# Reading a minibinder's interface with an archaeal protein

The target is a dinitrogenase iron-molybdenum cofactor biosynthesis domain-containing protein from Candidatus Woesearchaeota archaeon.

Target sequence: MKIAIAAQGTDKTSKVSERGGRAPYYLIFEDGELIEAFKNPFATGGGGAGFAVPKALAQKGVEKVIGKQFGGNMLRAMEETGIVMAETTEQTVEEALKD

Starting minibinder, 88 residues: GRIEEVARRLGVRIEPAPRPGDIDLVFPEDARGRRRRYRVAIFERDGEEVLRADRLNARGRVVLRFTLLRRRPITLAEVERVLRFANA

Predicted complex (target, then binder):
């Protein structure tokens, strides 16, 4: 299973992003191994990240996304992608991975 | 209800939860020997149905929250998918 974690930086010690739809990076893991640090092209733009981010991650084969908080629009947009979204209480990417 | 029906399909143990409307699901031990517990509810909010599945740690605190929103009734297949992917 490919899992993306919304992150403030590019490695496992990074903090999980408070805003799951506007994280600067999504760290993509497969079987516990980091396979890509995807820089979010929608992190600083106007609206629309709620659809654009799930679509981009789905195209990469991501099936689960973890962040601190996701907006309701992003949660509602998930119907088209099939990605399961979760909000973690952990602070770092490596902690969230172990849950 | 829908949660109990899916629990039967998945072979997951059902336990009562502290609050009405919530159902605790206890998954079988995984390959690492972990037995994950979820507090699951389906409820209406602002004209939508909400499926909320909270993974609990050993002290009963939420460590991971899965949410699905629909402007229509959530299907059995959707409940099952969320729980399978949550526990994957």
């Amino acid at each position: 299973m490919k899992i993306a974690i919304a992150a403030q930086g590019t490695d496992k010690t990074s903090k999980v992003s408070e805003r799951g739809g506007r994280a600067p990076y999504y760290l993509i893991f497969e079987d516990g191994e980091l396979i890509e640090a995807f820089k979010n092209p929608f992190a600083t733009g106007g609206g629309g990240a709620g659809f654009a981010v799930p679509k981009a991650l789905a195209q990469k084969g991501v099936e689960k996304v973890i962040g601190k908080q996701f907006g309701g629009n992003m949660l509602r947009a998930m119907e088209e992608t099939g990605i399961v979204m979760a909000e973690t209480t952990e602070q770092t990417v490596e902690e969230a991975l172990k849950d | 209800g829908r949660i109990e029906e899916v629990a039967r399909r998945l072979g997951v143990r059902i336990e009562p939860a502290p609050r009405p409307g919530d159902i605790d699901l206890v998954f079988p031990e995984d390959a690492r020997g972990r037995r994950r517990r979820y507090r699951v509810a389906i409820f209406e909010r602002d004209g939508e149905e909400v499926l909320r599945a909270d993974r609990l740690n050993a002290r009963g605190r939420v460590v991971l929250r899965f949410t699905l929103l629909r402007r229509r009734p959530i299907t059995l297949a959707e409940v099952e998918r969320v729980l399978r992917f949550a526990n994957a």

The site centres on a target strand, V84 to T88, which pairs with the binder's strand 5. Nearby are a target helix carrying L75, R76 and E79, a patch around target M1, E63 and K64, and target D99, the last residue shown.

All structures and binding outcomes here come from computation, not measurement. Each design adds a mutation to the baseline, the best design so far, and only improvements are carried forward. Mutations are always in the binder.

## Helix 2 and strand 4

Problem 1. F85, in helix 2, rests against target M1, E63 and V84, and its backbone hydrogen-bonds to target K64. What does F85Y do?

Solution. The design is a comparable predicted binder, so the baseline stays. Tyrosine keeps those contacts and adds a hydrogen bond to target E63, which may merely replace bonds to water.

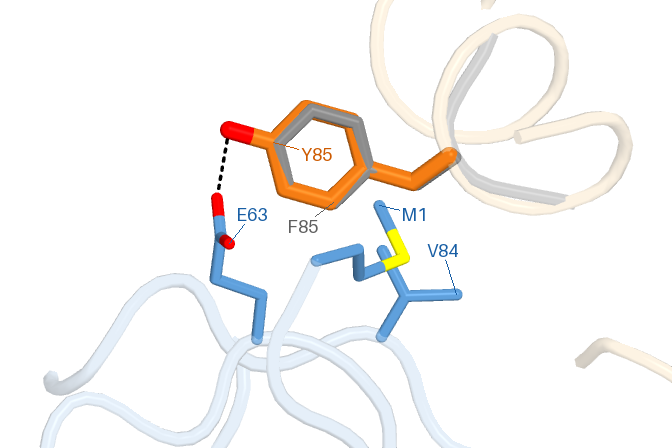
F85Y beside target M1, E63 and V84, with the old side chain gray, the new one orange and target residues blue. These views use one predicted model apiece and draw its polar contacts as dashes; the text goes by what most predictions agree on, which may be fewer bonds.

Problem 2. R81, also in helix 2, hydrogen-bonds to the backbone of target G82. How does R81Q fare?

Solution. It gives a poorer predicted binder. Glutamine only grazes target G82, probably because it is too short to make arginine's bond.

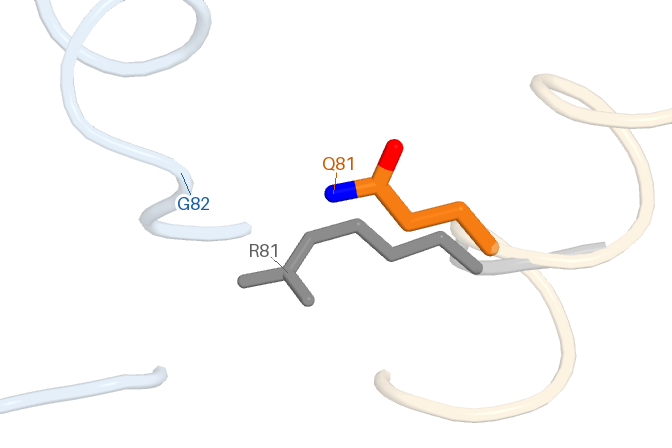
R81Q beside target G82.

Problem 3. E48, in strand 4, lies against target R76 and forms a salt bridge with it. What follows from E48D?

Solution. Predicted binding is about the same, and E48 stays. Aspartate keeps the bridge without the packing, while binder R72 loses its bridge to target E79. Charge may matter more than length at position 48.

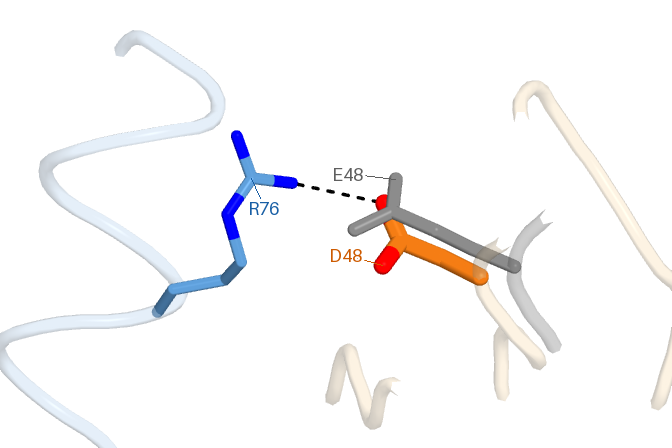
E48D beside target R76.

## Along strand 5

Problem 4. L69 nestles against L75 and R76 of the target helix. What is the effect of L69M?

Solution. This design is a poorer predicted binder. Methionine only brushes target G72, L75, R76 and E79, suggesting that branched leucine fits this surface more snugly than a flexible chain.

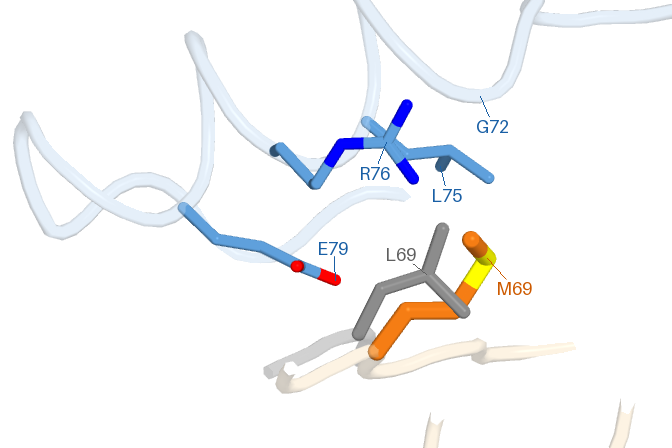
L69M among target G72, L75, R76 and E79.

Problem 5. R65 pairs with target E87 through a hydrogen bond between backbones. How does R65K compare?

Solution. Lysine makes a poorer predicted binder. The pairing persists and binder A86 gains a backbone bond to target K64, but binder R72 loses its bridge to target E79. Positive charge alone seems insufficient at position 65.

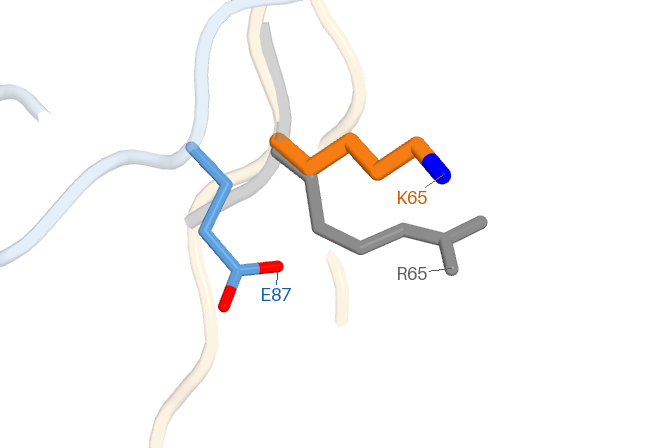
R65K beside target E87.

Problem 6. F66 sits on target V84 and A86. What happens with F66Y?

Solution. The result is a poorer predicted binder. Tyrosine keeps that packing and also touches and hydrogen-bonds to target K64. That lysine is no longer close to binder R55's like charge, but loses its bond to binder A88's backbone. A hydroxyl may be costly to accommodate at this nonpolar patch.

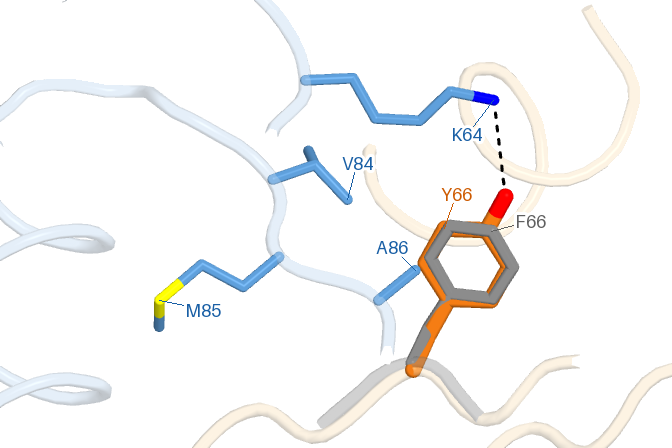
F66Y among target K64, V84, M85 and A86.

Problem 7. R65 contacts target E87 through its backbone. What does R65A do?

Solution. It yields a poorer predicted binder, although the backbone bond survives. The contacts do not explain this, though alanine's weaker preference for strands may contribute.

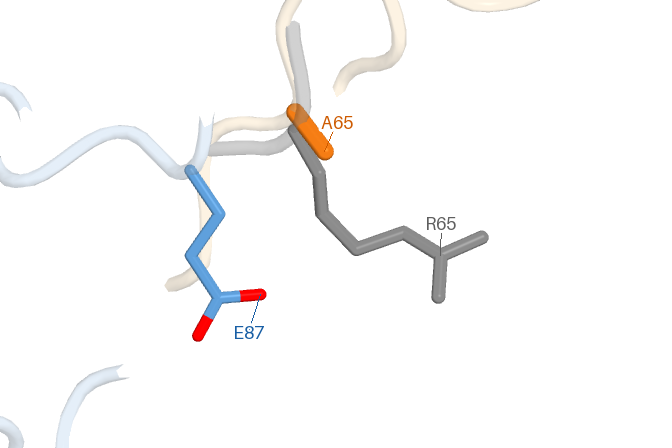
R65A beside target E87.

Problem 8. R70, at the end of strand 5, leans on target E79. How does R70N fare?

Solution. The design is a better predicted binder and becomes the baseline. Asparagine has no lasting target contact, but binder L69 gains a backbone bond to target L75, binder R71 settles against target R76, and binder E78 meets target M78. Binder V63 loses its backbone pairing with target T89. The benefit seems indirect, perhaps from a closer fit along the target helix.

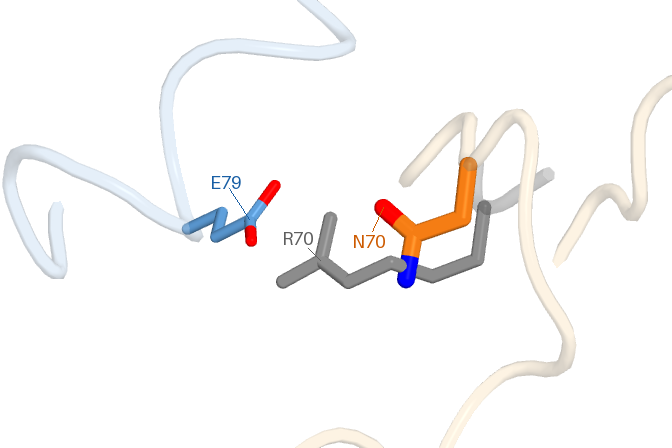
R70N beside target E79.

## The target's chain ends and the paired strands

Problem 9. In this baseline, the binder's loop residue R36 only skims target D99. What follows from R36V?

Solution. Valine gives a far poorer predicted binder and makes no stable target contact. Binder V63 regains its pairing with target T89, but binder R55 loses both its bond to the target D99 backbone and its proximity to target K64. R36 may help organize this corner despite its light contact.

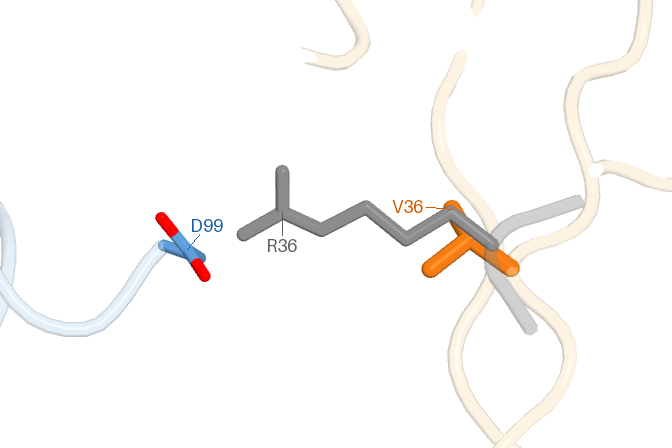
R36V near target D99.

Problem 10. Strand 5's R65 still pairs with target E87. What is the effect of R65G?

Solution. This is a far poorer predicted binder. The pairing remains, while binder R55 loses its bond to target D99. Flexible glycine plausibly loosens the strand, though the lysine and alanine results suggest that arginine offers something the contacts do not reveal.

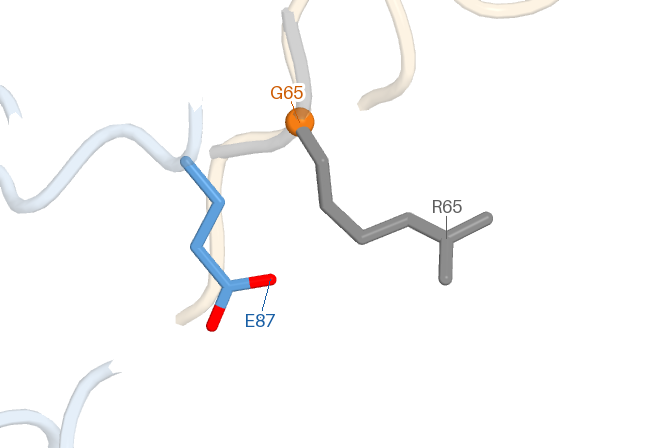
R65G beside target E87.

Problem 11. V63, in strand 5, hydrogen-bonds through its backbone to target T89. How does V63T compare?

Solution. It makes a better predicted binder, so the baseline now carries R70N and V63T. Threonine keeps that bond, restores backbone pairing with target T89 and hydrogen-bonds to target D99, which also gains a salt bridge from binder R55. Threonine probably suits the spot by adding a hydroxyl while keeping valine's strand-friendly branching.

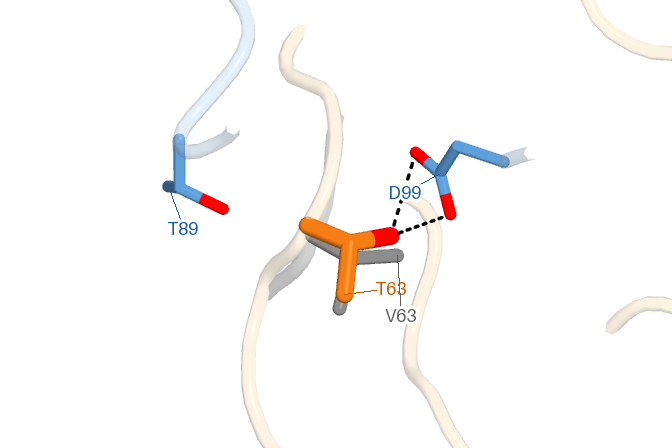
V63T beside target T89 and D99.

Problem 12. Helix 2's F85 still touches target M1, E63 and V84, with a backbone bond to target K64. What does F85Y do on this baseline?

Solution. The design is a similar predicted binder, and F85 stays. The contacts persist, and the added bond to target E63 again brings no clear gain, so the ring likely does the work.

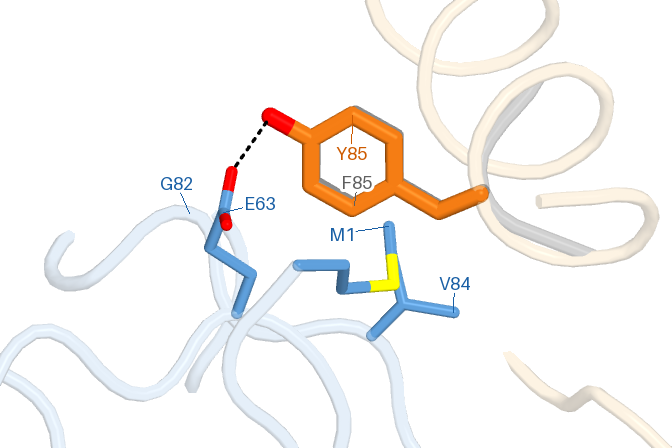
F85Y among target M1, E63, G82 and V84.

Problem 13. From its loop, R36 now hydrogen-bonds to the backbone of target D99. What happens with R36L?

Solution. A far poorer predicted binder results. Leucine finds no lasting partner, and binder T63 loses its bond to target D99. Binder R55 shifts away from target K64 and against target D99. A nonpolar side chain probably cannot sustain this polar network.

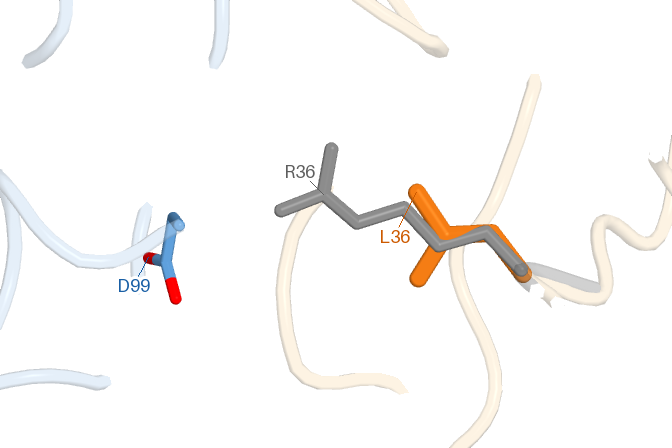
R36L near target D99.

Problem 14. Starting from the same bond between R36 and target D99, how does R36A fare?

Solution. It is a poorer predicted binder, though the drop is smaller than with leucine. Alanine has no stable target contact. Binder R55 loses its hydrogen bond and salt bridge to target D99, along with its proximity to target K64. All three substitutions suggest that R36 supports its neighbours' contacts.

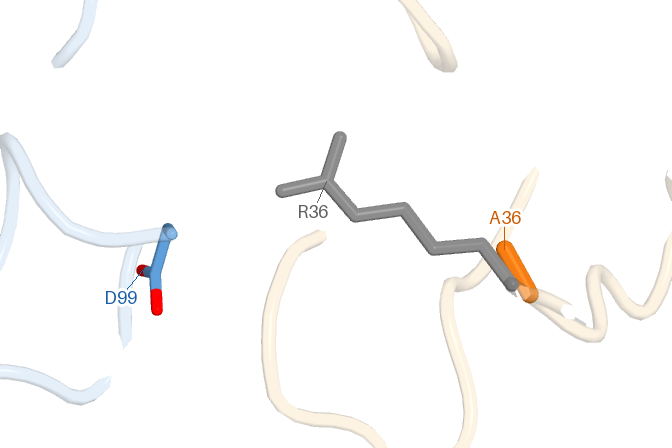
R36A near target D99.

## The target helix and the binder's loop

Problem 15. Strand 5's L69 lies against target L75, and their backbones share a hydrogen bond. What follows from L69R?

Solution. Arginine gives a poorer predicted binder. Both contacts remain, but its charge sits near target R76. That repulsion likely outweighs any relief from binder R55 parting from target K64.

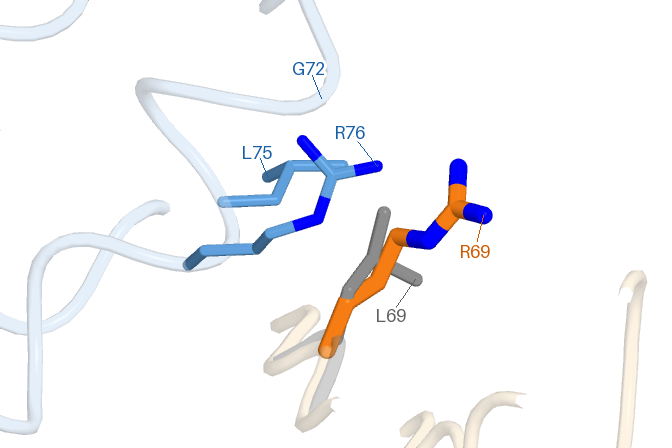
L69R among target G72, L75 and R76.

Problem 16. The binder's loop residue R34 makes glancing contact with target D99. What does R34L do?

Solution. The design is a poorer predicted binder. Leucine has no persistent target contact, and so small a change explains little. Longer-range attraction to the acidic target D99 may be lost.

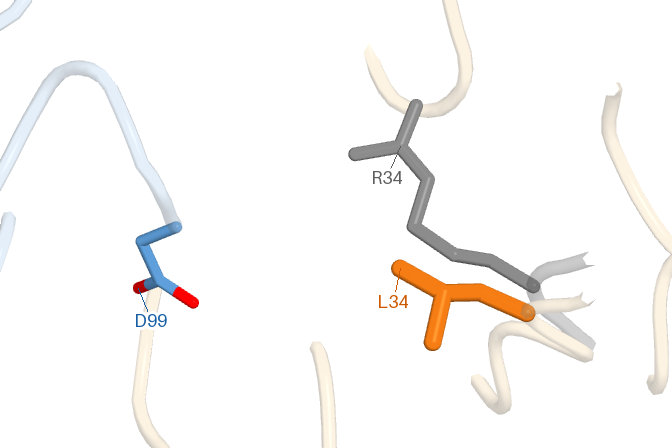
R34L near target D99.

Problem 17. E78, in helix 2, rests on target M78. How does E78V compare?

Solution. It produces a poorer predicted binder. Valine still meets target M78, and binder L69 gains contact with target G72. However, binder R36 and T63 lose their bonds to target D99, and T63 also loses its pairing with target T89. The mutation may shift how the whole binder sits.

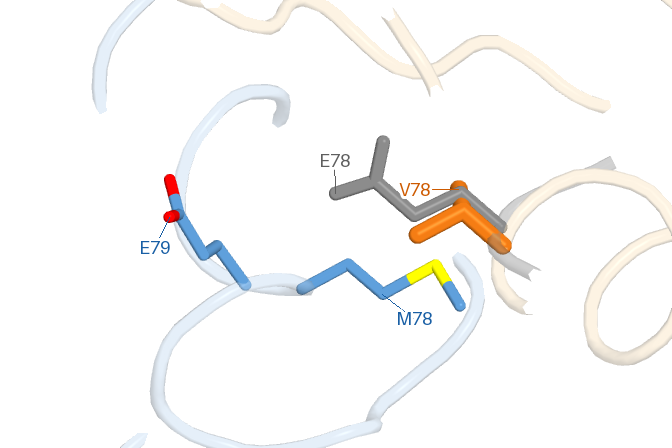
E78V beside target M78 and E79.

## The whole interface

The best design carries R70N and V63T. It is a far better predicted binder than the starting design, and its interface is modelled with confidence.

Final sequence: GRIEEVARRLGVRIEPAPRPGDIDLVFPEDARGRRRRYRVAIFERDGEEVLRADRLNARGRVTLRFTLLNRRPITLAEVERVLRFANA

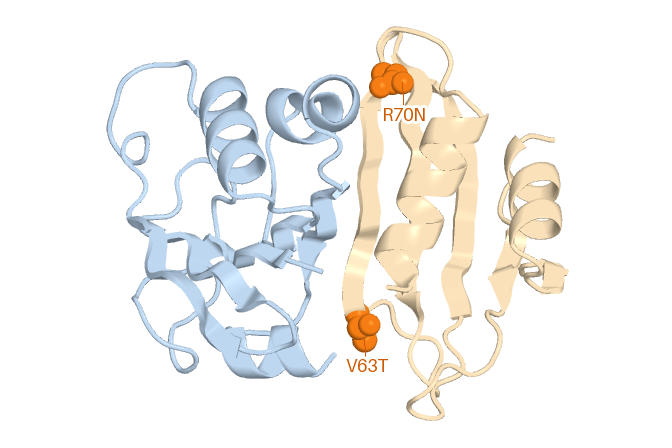
The final complex, with the target pale blue, the binder pale orange, and the side chains from V63T and R70N as orange spheres.

The predictions favor a binder whose strand 5 pairs with the target backbone at M85, E87 and T89. Along that strand, binder L64 and F66 supply nonpolar packing, leucine suits position 69 against target L75, and arginine is preferred at 65. Asparagine is favored over arginine at 70, apparently for the contacts it allows elsewhere.

Around target D99, they favor a polar cluster of binder R36, R55 and T63, with R34 nearby. Binder position 48 accepts either acid opposite target R76, and position 85 accepts phenylalanine or tyrosine. Helix 2 does best with E78 retained and with R81 reaching the backbone of target G82.

The predictions argue against nonpolar replacements at binder positions 34, 36 and 78, glycine at 65, tyrosine at 66, and methionine or arginine at 69. An added hydrogen bond is no guarantee of improvement, so each mutation is best judged by what happens across the whole interface.